Scientist: The target is a TetR/AcrR family transcriptional regulator from Actinomycetes.

Target sequence: MAGTAAAANSGTAKTAEGTRDRLVRTASRLMQRGGYENTPVKQLVREAEATLGSLYHFFPGGKQELAVAAIHYGDEEFTELIRGGLRAHADPALAVEAVAVLLADALAASDWRDGCPVTTTALETVGRIPELQTACAGAFAHWQELVAAKLLASGHPEQEARDLAATVINTLEGAETSAQVTQSRTPLLVAGRHLARLVTSYANEAP

Starting binder sequence: EPPLSPAMLKLAAMYARKKNVKGQPTGDDELVAKYDIDEDDLDEYDDLVEEDEAFFNRLLARYRRQLRQ

Computed backbone of the complex, before any changes:
């Protein structure tokens, strides 16, 4: 049964997935690993078991439009990991640490290949491709909003919750890069532990 | 019928340029001239044009219809 919600989706490529969804998923994987420019249309259509005609049918704007959809797809997958950690604990400090642990476990399970879904494309294309820059910036903002909502619900003031959420996401992104390059869970586990201490230092404190 | 996107127009120009190179001119020289397409771009799509020629013919026909309107 290809029915487990989280990491099992990678095993369902040959089932009832439609051509549009195969194109988007394939583009997300290829761009995550090699970036936008290093993902030729010929490779995209062949790996997605699609045709150029079907690509332009679903994405009249071509590779760039498909790439934007792929960024949104990666955003949604990463969002589910973040939500999983945030829901694990009522205490936001423990919740943030749980996110770091889930990221470390997912990265290790992918043999250190599947880190942040947007970072490679974001850094490669910033300043050059406005639609991709907007989509990537939106993903980072979305993840920060998830963490901020958790902190707000726990009683943190709005500006503090936003600053802490940005710090949490930015630190986890850096730690995930470090974990991926060193092939070790340790950078994410260290980041999670210290982010939890940071969040605790602001708990229930009036400015 | 919505206007062709810039990406689809470049694709149509690439197809027209490829037909010219093969001695089968399409008569769309203004389209080809509008987009700066080189031989390396043509090579990337070579197999795809042969596999999906009906799609490319429909694309060029759509361009011509919209040019008249």

Colleague: All structures and binding outcomes here are computed predictions, not measurements.

Scientist: What happens with p.Tyr45Phe?

Colleague: The binder's Tyr45, in helix 3, rests against target Val41 and Leu52. The modelled interface improves, making this the running best. Phe45 has no steady contact, but binder Leu48 now reaches target Val41 and binder Phe55 reaches target Leu52, while binder Asp47 loses its salt bridge to target Lys42. Dropping the hydroxyl may let neighbouring side chains settle onto this hydrophobic patch.

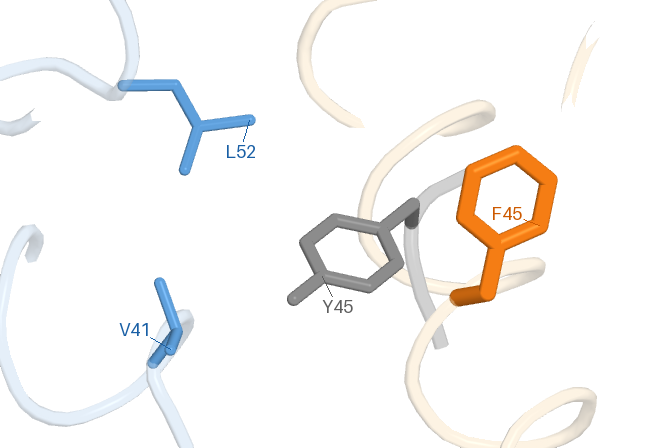
Close-up of p.Tyr45Phe, with the old side chain gray, the new one orange, and target Val41 and Leu52 blue. Throughout, dashed lines are the polar contacts of just the one model drawn; the text goes by what most predictions agree on, which may be fewer bonds.

Scientist: And p.Met8Gln + p.Ala16Val?

Colleague: Both sit in binder helix 1, where Met8 lies against target Tyr56 and Ala16 has no steady contact. The modelled interface deteriorates, and the binder cannot be placed reliably. Polar glutamine may cover the aromatic ring less well, though this pair cannot separate the mutations.

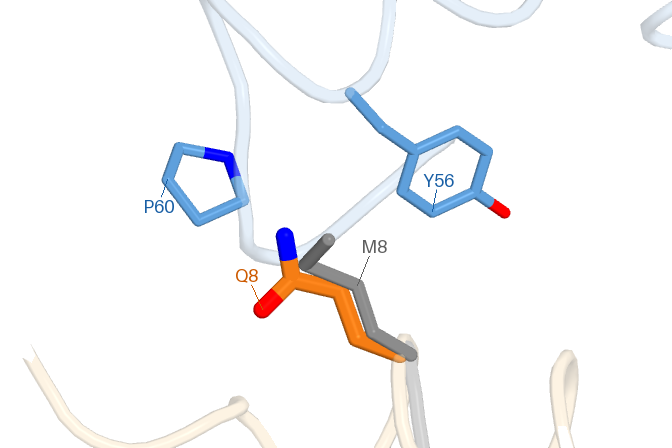
The p.Met8Gln site with target Tyr56 and Pro60.

Scientist: What about p.Leu11Val?

Colleague: Binder Leu11, also in helix 1, leans on target Tyr56. The modelled interface deteriorates sharply, with no dependable docking. Shorter, branched valine perhaps fails to reach the ring in this arrangement of the binder.

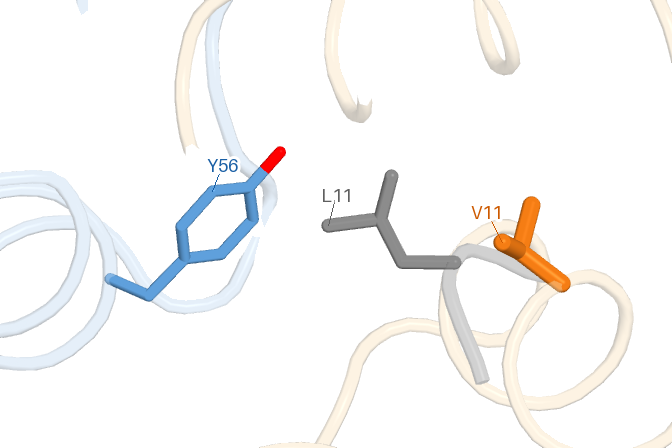
A view of p.Leu11Val with target Tyr56.

Scientist: How does p.Met8Gln fare alone?

Colleague: It again replaces the methionine touching target Tyr56. The modelled interface deteriorates and the pose becomes uncertain. Glutamine alone is therefore enough to hurt this design, plausibly by weakening that hydrophobic contact.

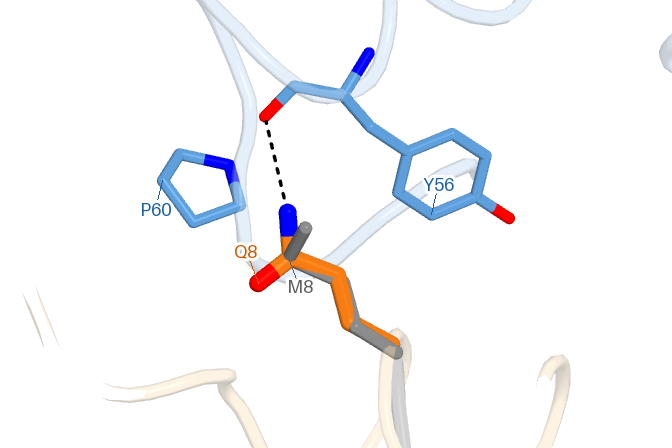
Close-up of p.Met8Gln with target Tyr56 and Pro60.

Scientist: What comes of p.Leu11Val + p.Val49Thr?

Colleague: Binder Leu11 touches target Tyr56, while Val49, in the loop after helix 3, has no steady partner. The modelled interface improves greatly, and this variant becomes the running best. The pose shifts, with Val11 against target Tyr56. Binder Glu44 now hydrogen-bonds to that tyrosine and touches target Leu52. Binder Ala7 moves from target Gly61 to Pro60, and binder Ser5 loses its contacts with Pro60, including a backbone hydrogen bond.

Since valine alone fares badly, Thr49 makes the difference, yet it has no steady target contact. It may favor a loop shape that suits Val11, but the contacts cannot establish that.

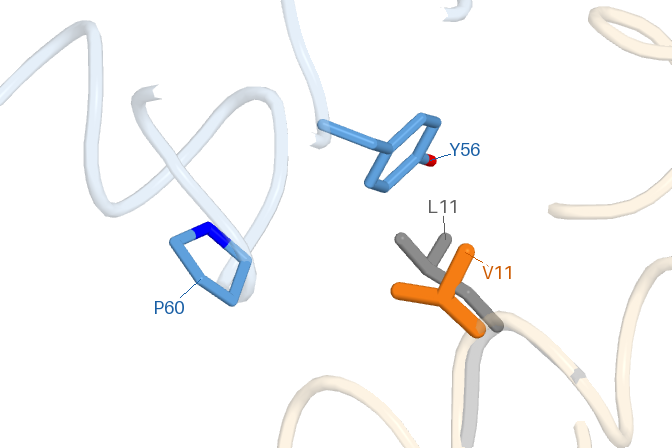
The p.Leu11Val site with target Tyr56 and Pro60.

Scientist: And p.Val11Leu + p.Phe45Tyr?

Colleague: Binder Val11 meets target Tyr56, and binder Phe45 now touches target Leu52 and Tyr56. Restoring both original residues makes the modelled interface deteriorate severely, without a credible pose. The shifted arrangement may lack room for the longer leucine, the hydroxyl, or both.

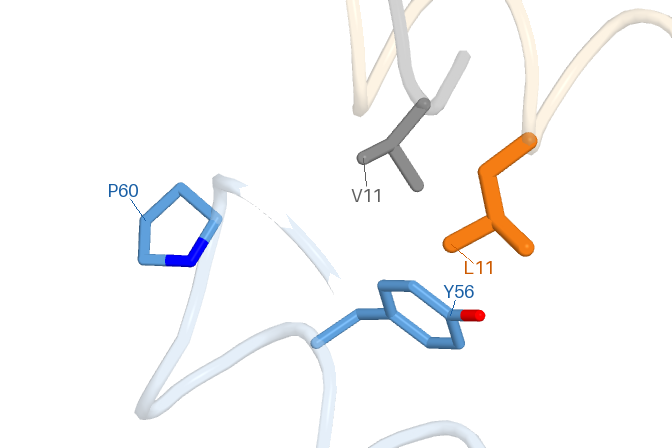
A view of p.Val11Leu with target Tyr56 and Pro60.

Scientist: What does p.Ala16Val do by itself?

Colleague: Binder Ala16 makes no lasting target contact. The modelled interface is essentially unchanged, so the running best keeps alanine. Valine finds no partner either, which probably explains the tolerance.

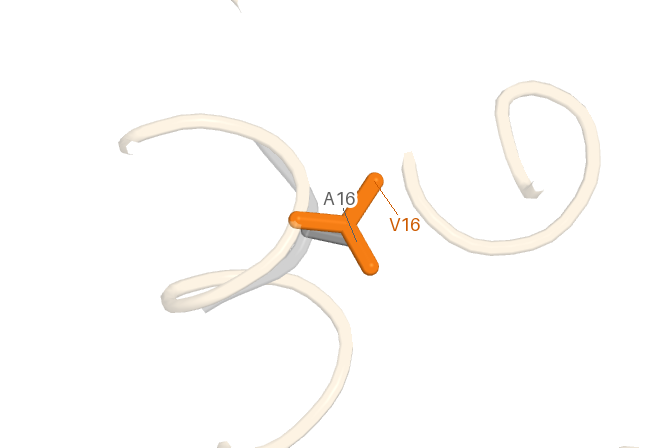
Close-up of p.Ala16Val, with no target residue near enough to draw.

Scientist: How about p.Val11Tyr + p.Phe56Tyr?

Colleague: Binder Val11 touches target Tyr56, and the binder's own Phe56, in helix 4, contacts target Leu52 and Tyr56. The modelled interface deteriorates markedly, leaving the placement unresolved. A large ring at position 11 could crowd the target, or the hydroxyl at binder position 56 could be buried without a partner.

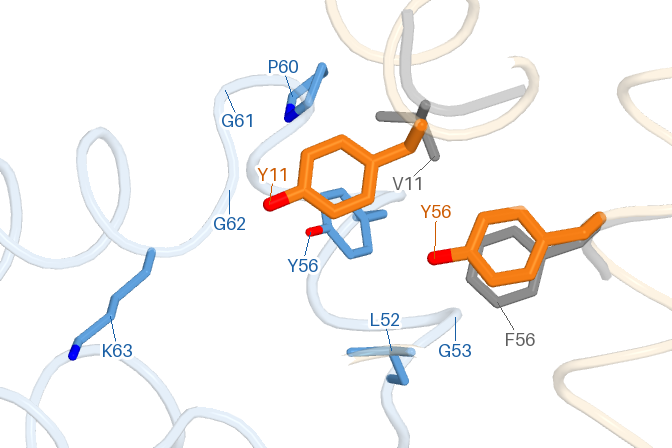
The p.Val11Tyr + p.Phe56Tyr sites with target residues including Leu52, Tyr56 and Pro60.

Scientist: What happens with p.Asp52Glu?

Colleague: The binder's Asp52, in helix 4, hydrogen-bonds to the backbone of target Leu52 and Gly53 and nestles against that leucine. The modelled interface deteriorates steeply, and no reliable pose emerges. The charge is the same, so geometry probably matters: an extra methylene could carry the carboxylate past its backbone partners.

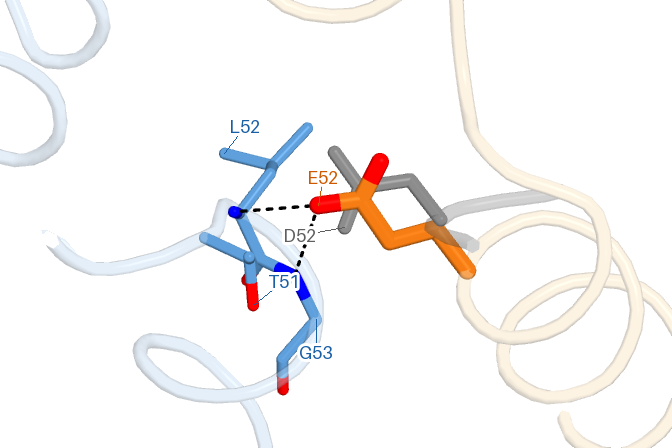
Close-up of p.Asp52Glu with target Thr51, Leu52 and Gly53.

Scientist: And p.Leu48Asp + p.Asp52Tyr?

Colleague: Binder Leu48, in the loop, only grazes target Leu52, while binder Asp52 makes those backbone bonds. Here the modelled interface deteriorates heavily, with no trustworthy docking. Tyrosine probably cannot reproduce aspartate's short-range bonds, and a charge beside the target's leucine may also be costly.

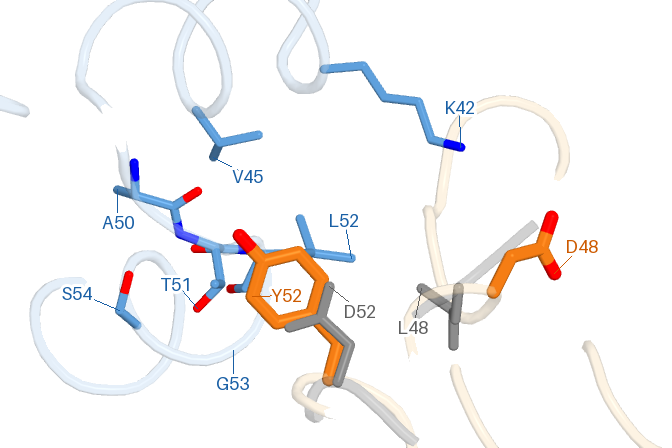
A view of p.Leu48Asp + p.Asp52Tyr with target residues including Lys42, Thr51, Leu52 and Gly53.

Scientist: What about p.Phe55Leu?

Colleague: Binder Phe55, in helix 4, lies over target Gly53 and His57. With leucine, the modelled interface deteriorates greatly and the binder has no clear position. Glycine leaves the target's helix backbone exposed, and a flat ring probably covers it better than a branched chain does.

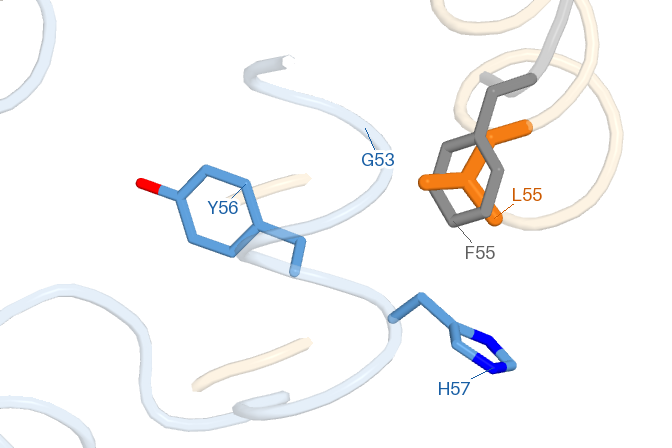
The p.Phe55Leu site with target Gly53, Tyr56 and His57.

Scientist: How does p.Ala7Trp + p.Asp52Gln fare?

Colleague: Binder Ala7, in helix 1, sits against target Pro60, and binder Asp52 bonds to the target backbone. The modelled interface deteriorates sharply, leaving the docking in doubt. Tryptophan may be too bulky, while glutamine is uncharged and longer than aspartate. Either could be responsible.

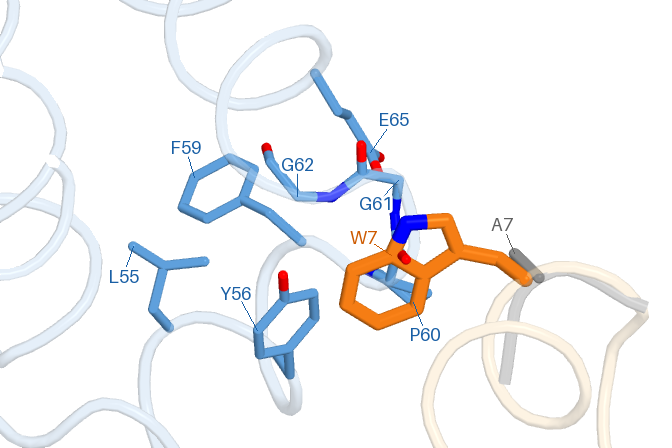
Close-up of p.Ala7Trp with target residues including Tyr56, Pro60 and Gly61.

Scientist: And p.Asp43Asn + p.Phe56Ser?

Colleague: Binder Asp43, in helix 3, brushes target Lys42, and binder Phe56 covers target Leu52 and Tyr56. A large deterioration of the modelled interface follows, with no convincing pose. Serine would give up considerable hydrophobic surface, though losing a negative charge near the lysine may contribute.

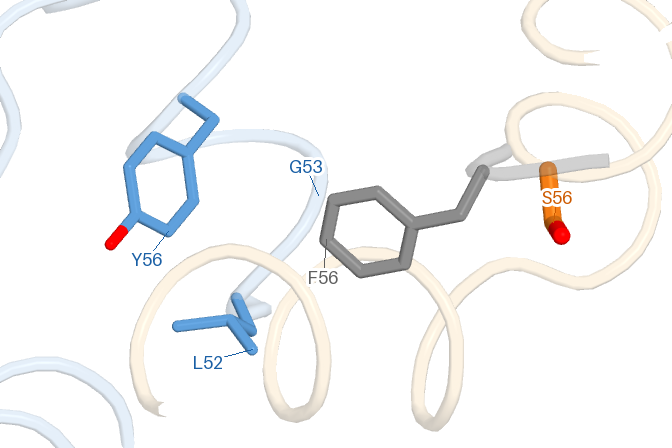
A view of p.Phe56Ser with target Leu52, Gly53 and Tyr56.

Scientist: What does p.Glu44Met do?

Colleague: Binder Glu44, in helix 3, touches target Val41, Leu52 and Tyr56, and hydrogen-bonds to the tyrosine. The modelled interface deteriorates. Methionine keeps the valine and leucine contacts but loses the tyrosine. Binder Phe45 leaves target Leu52, and binder Phe55 leaves target His57. Binder Ser5 regains its bond to the target's Pro60 backbone, and binder Ala7 returns to target Gly61. Glutamate's hydrogen bond thus seems to help hold the shifted arrangement.

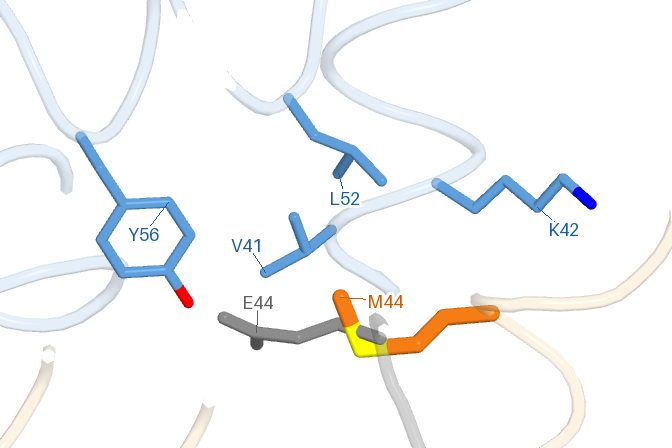
Close-up of p.Glu44Met with target Val41, Lys42, Leu52 and Tyr56.

Scientist: What comes of p.Met8Gln + p.Leu48Met?

Colleague: Binder Met8 now rests on target Pro60, and binder Leu48 just skims target Leu52. The modelled interface improves, giving a new running best. Gln8 keeps the proline contact and Met48 settles against the leucine, although binder Asp46 loses a backbone hydrogen bond to target Lys42. Flexible methionine may reach further, and glutamine may be acceptable now that position 8 no longer covers target Tyr56. Neither is tested alone in this design, so the credit cannot be divided.

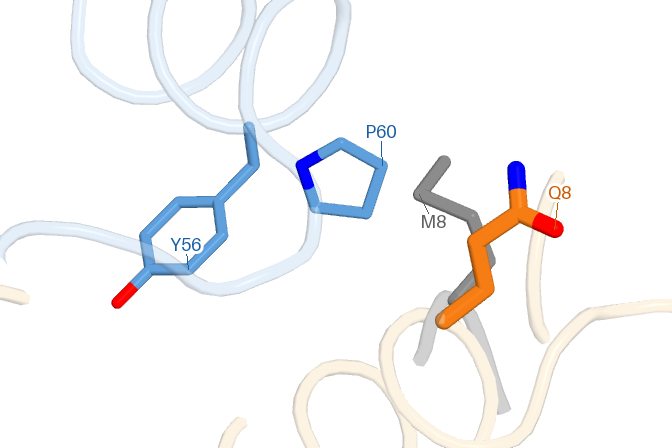
The p.Met8Gln site with target Tyr56 and Pro60.

Scientist: And p.Met14Tyr + p.Phe55Ile?

Colleague: Binder Met14, in helix 1, has only glancing contact with target Tyr56, while binder Phe55 spans target Gly53, Tyr56 and His57. The modelled interface deteriorates substantially. Tyr14 finds no steady partner, and Ile55 retains only the glycine. The pose shifts, and binder Glu44 loses target Leu52 and its hydrogen bond to Tyr56. Binder Ser5 and Ala7 revert to their starting partners, and binder Asp52 bonds to target Thr51. Losing the ring at position 55 is a likely cause, as with leucine, but Tyr14 may share the blame.

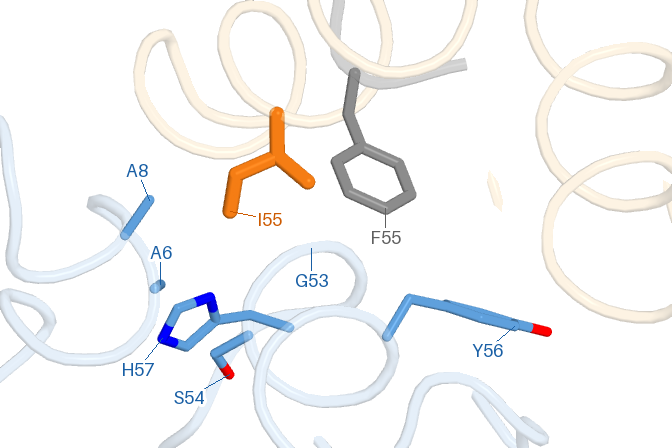
Close-up of p.Phe55Ile with target residues including Gly53, Tyr56 and His57.

Scientist: Which design is best overall?

Colleague: The one carrying p.Met8Gln + p.Leu11Val + p.Tyr45Phe + p.Leu48Met + p.Val49Thr. Its modelled interface is confidently placed and greatly improved over the start.

Final binder sequence: EPPLSPAQLKVAAMYARKKNVKGQPTGDDELVAKYDIDEDDLDEFDDMTEEDEAFFNRLLARYRRQLRQ

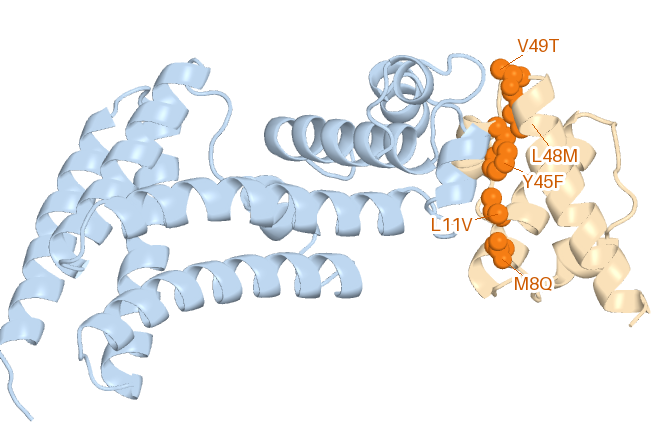
The final complex, with the target pale blue, the binder pale orange, and side chains that differ from the start as orange spheres.

Scientist: So what does this target want from a binder?

Colleague: The predictions favor hydrophobic cover for target Leu52 and Tyr56, supplied by binder Val11, Phe45, Met48 and Phe56, and a flat ring at binder position 55 across target Gly53 and His57. They also favor precisely placed acids on the binder: short Asp52 at the target's Gly53 backbone, and Glu44 bonded to target Tyr56. Binder Asp47 pairs with target Lys42, while binder Ala7 and Gln8 meet target Pro60.

On the binder, they argue against lengthening Asp52, making Phe55 aliphatic, or removing Glu44's carboxylate. Bulky rings at positions 7 and 11 and polar replacements for Phe56 also look unfavorable, though that evidence comes only from paired mutations. Context matters too: Val11 is favored only alongside Thr49, and Gln8 only in the shifted pose with Met48.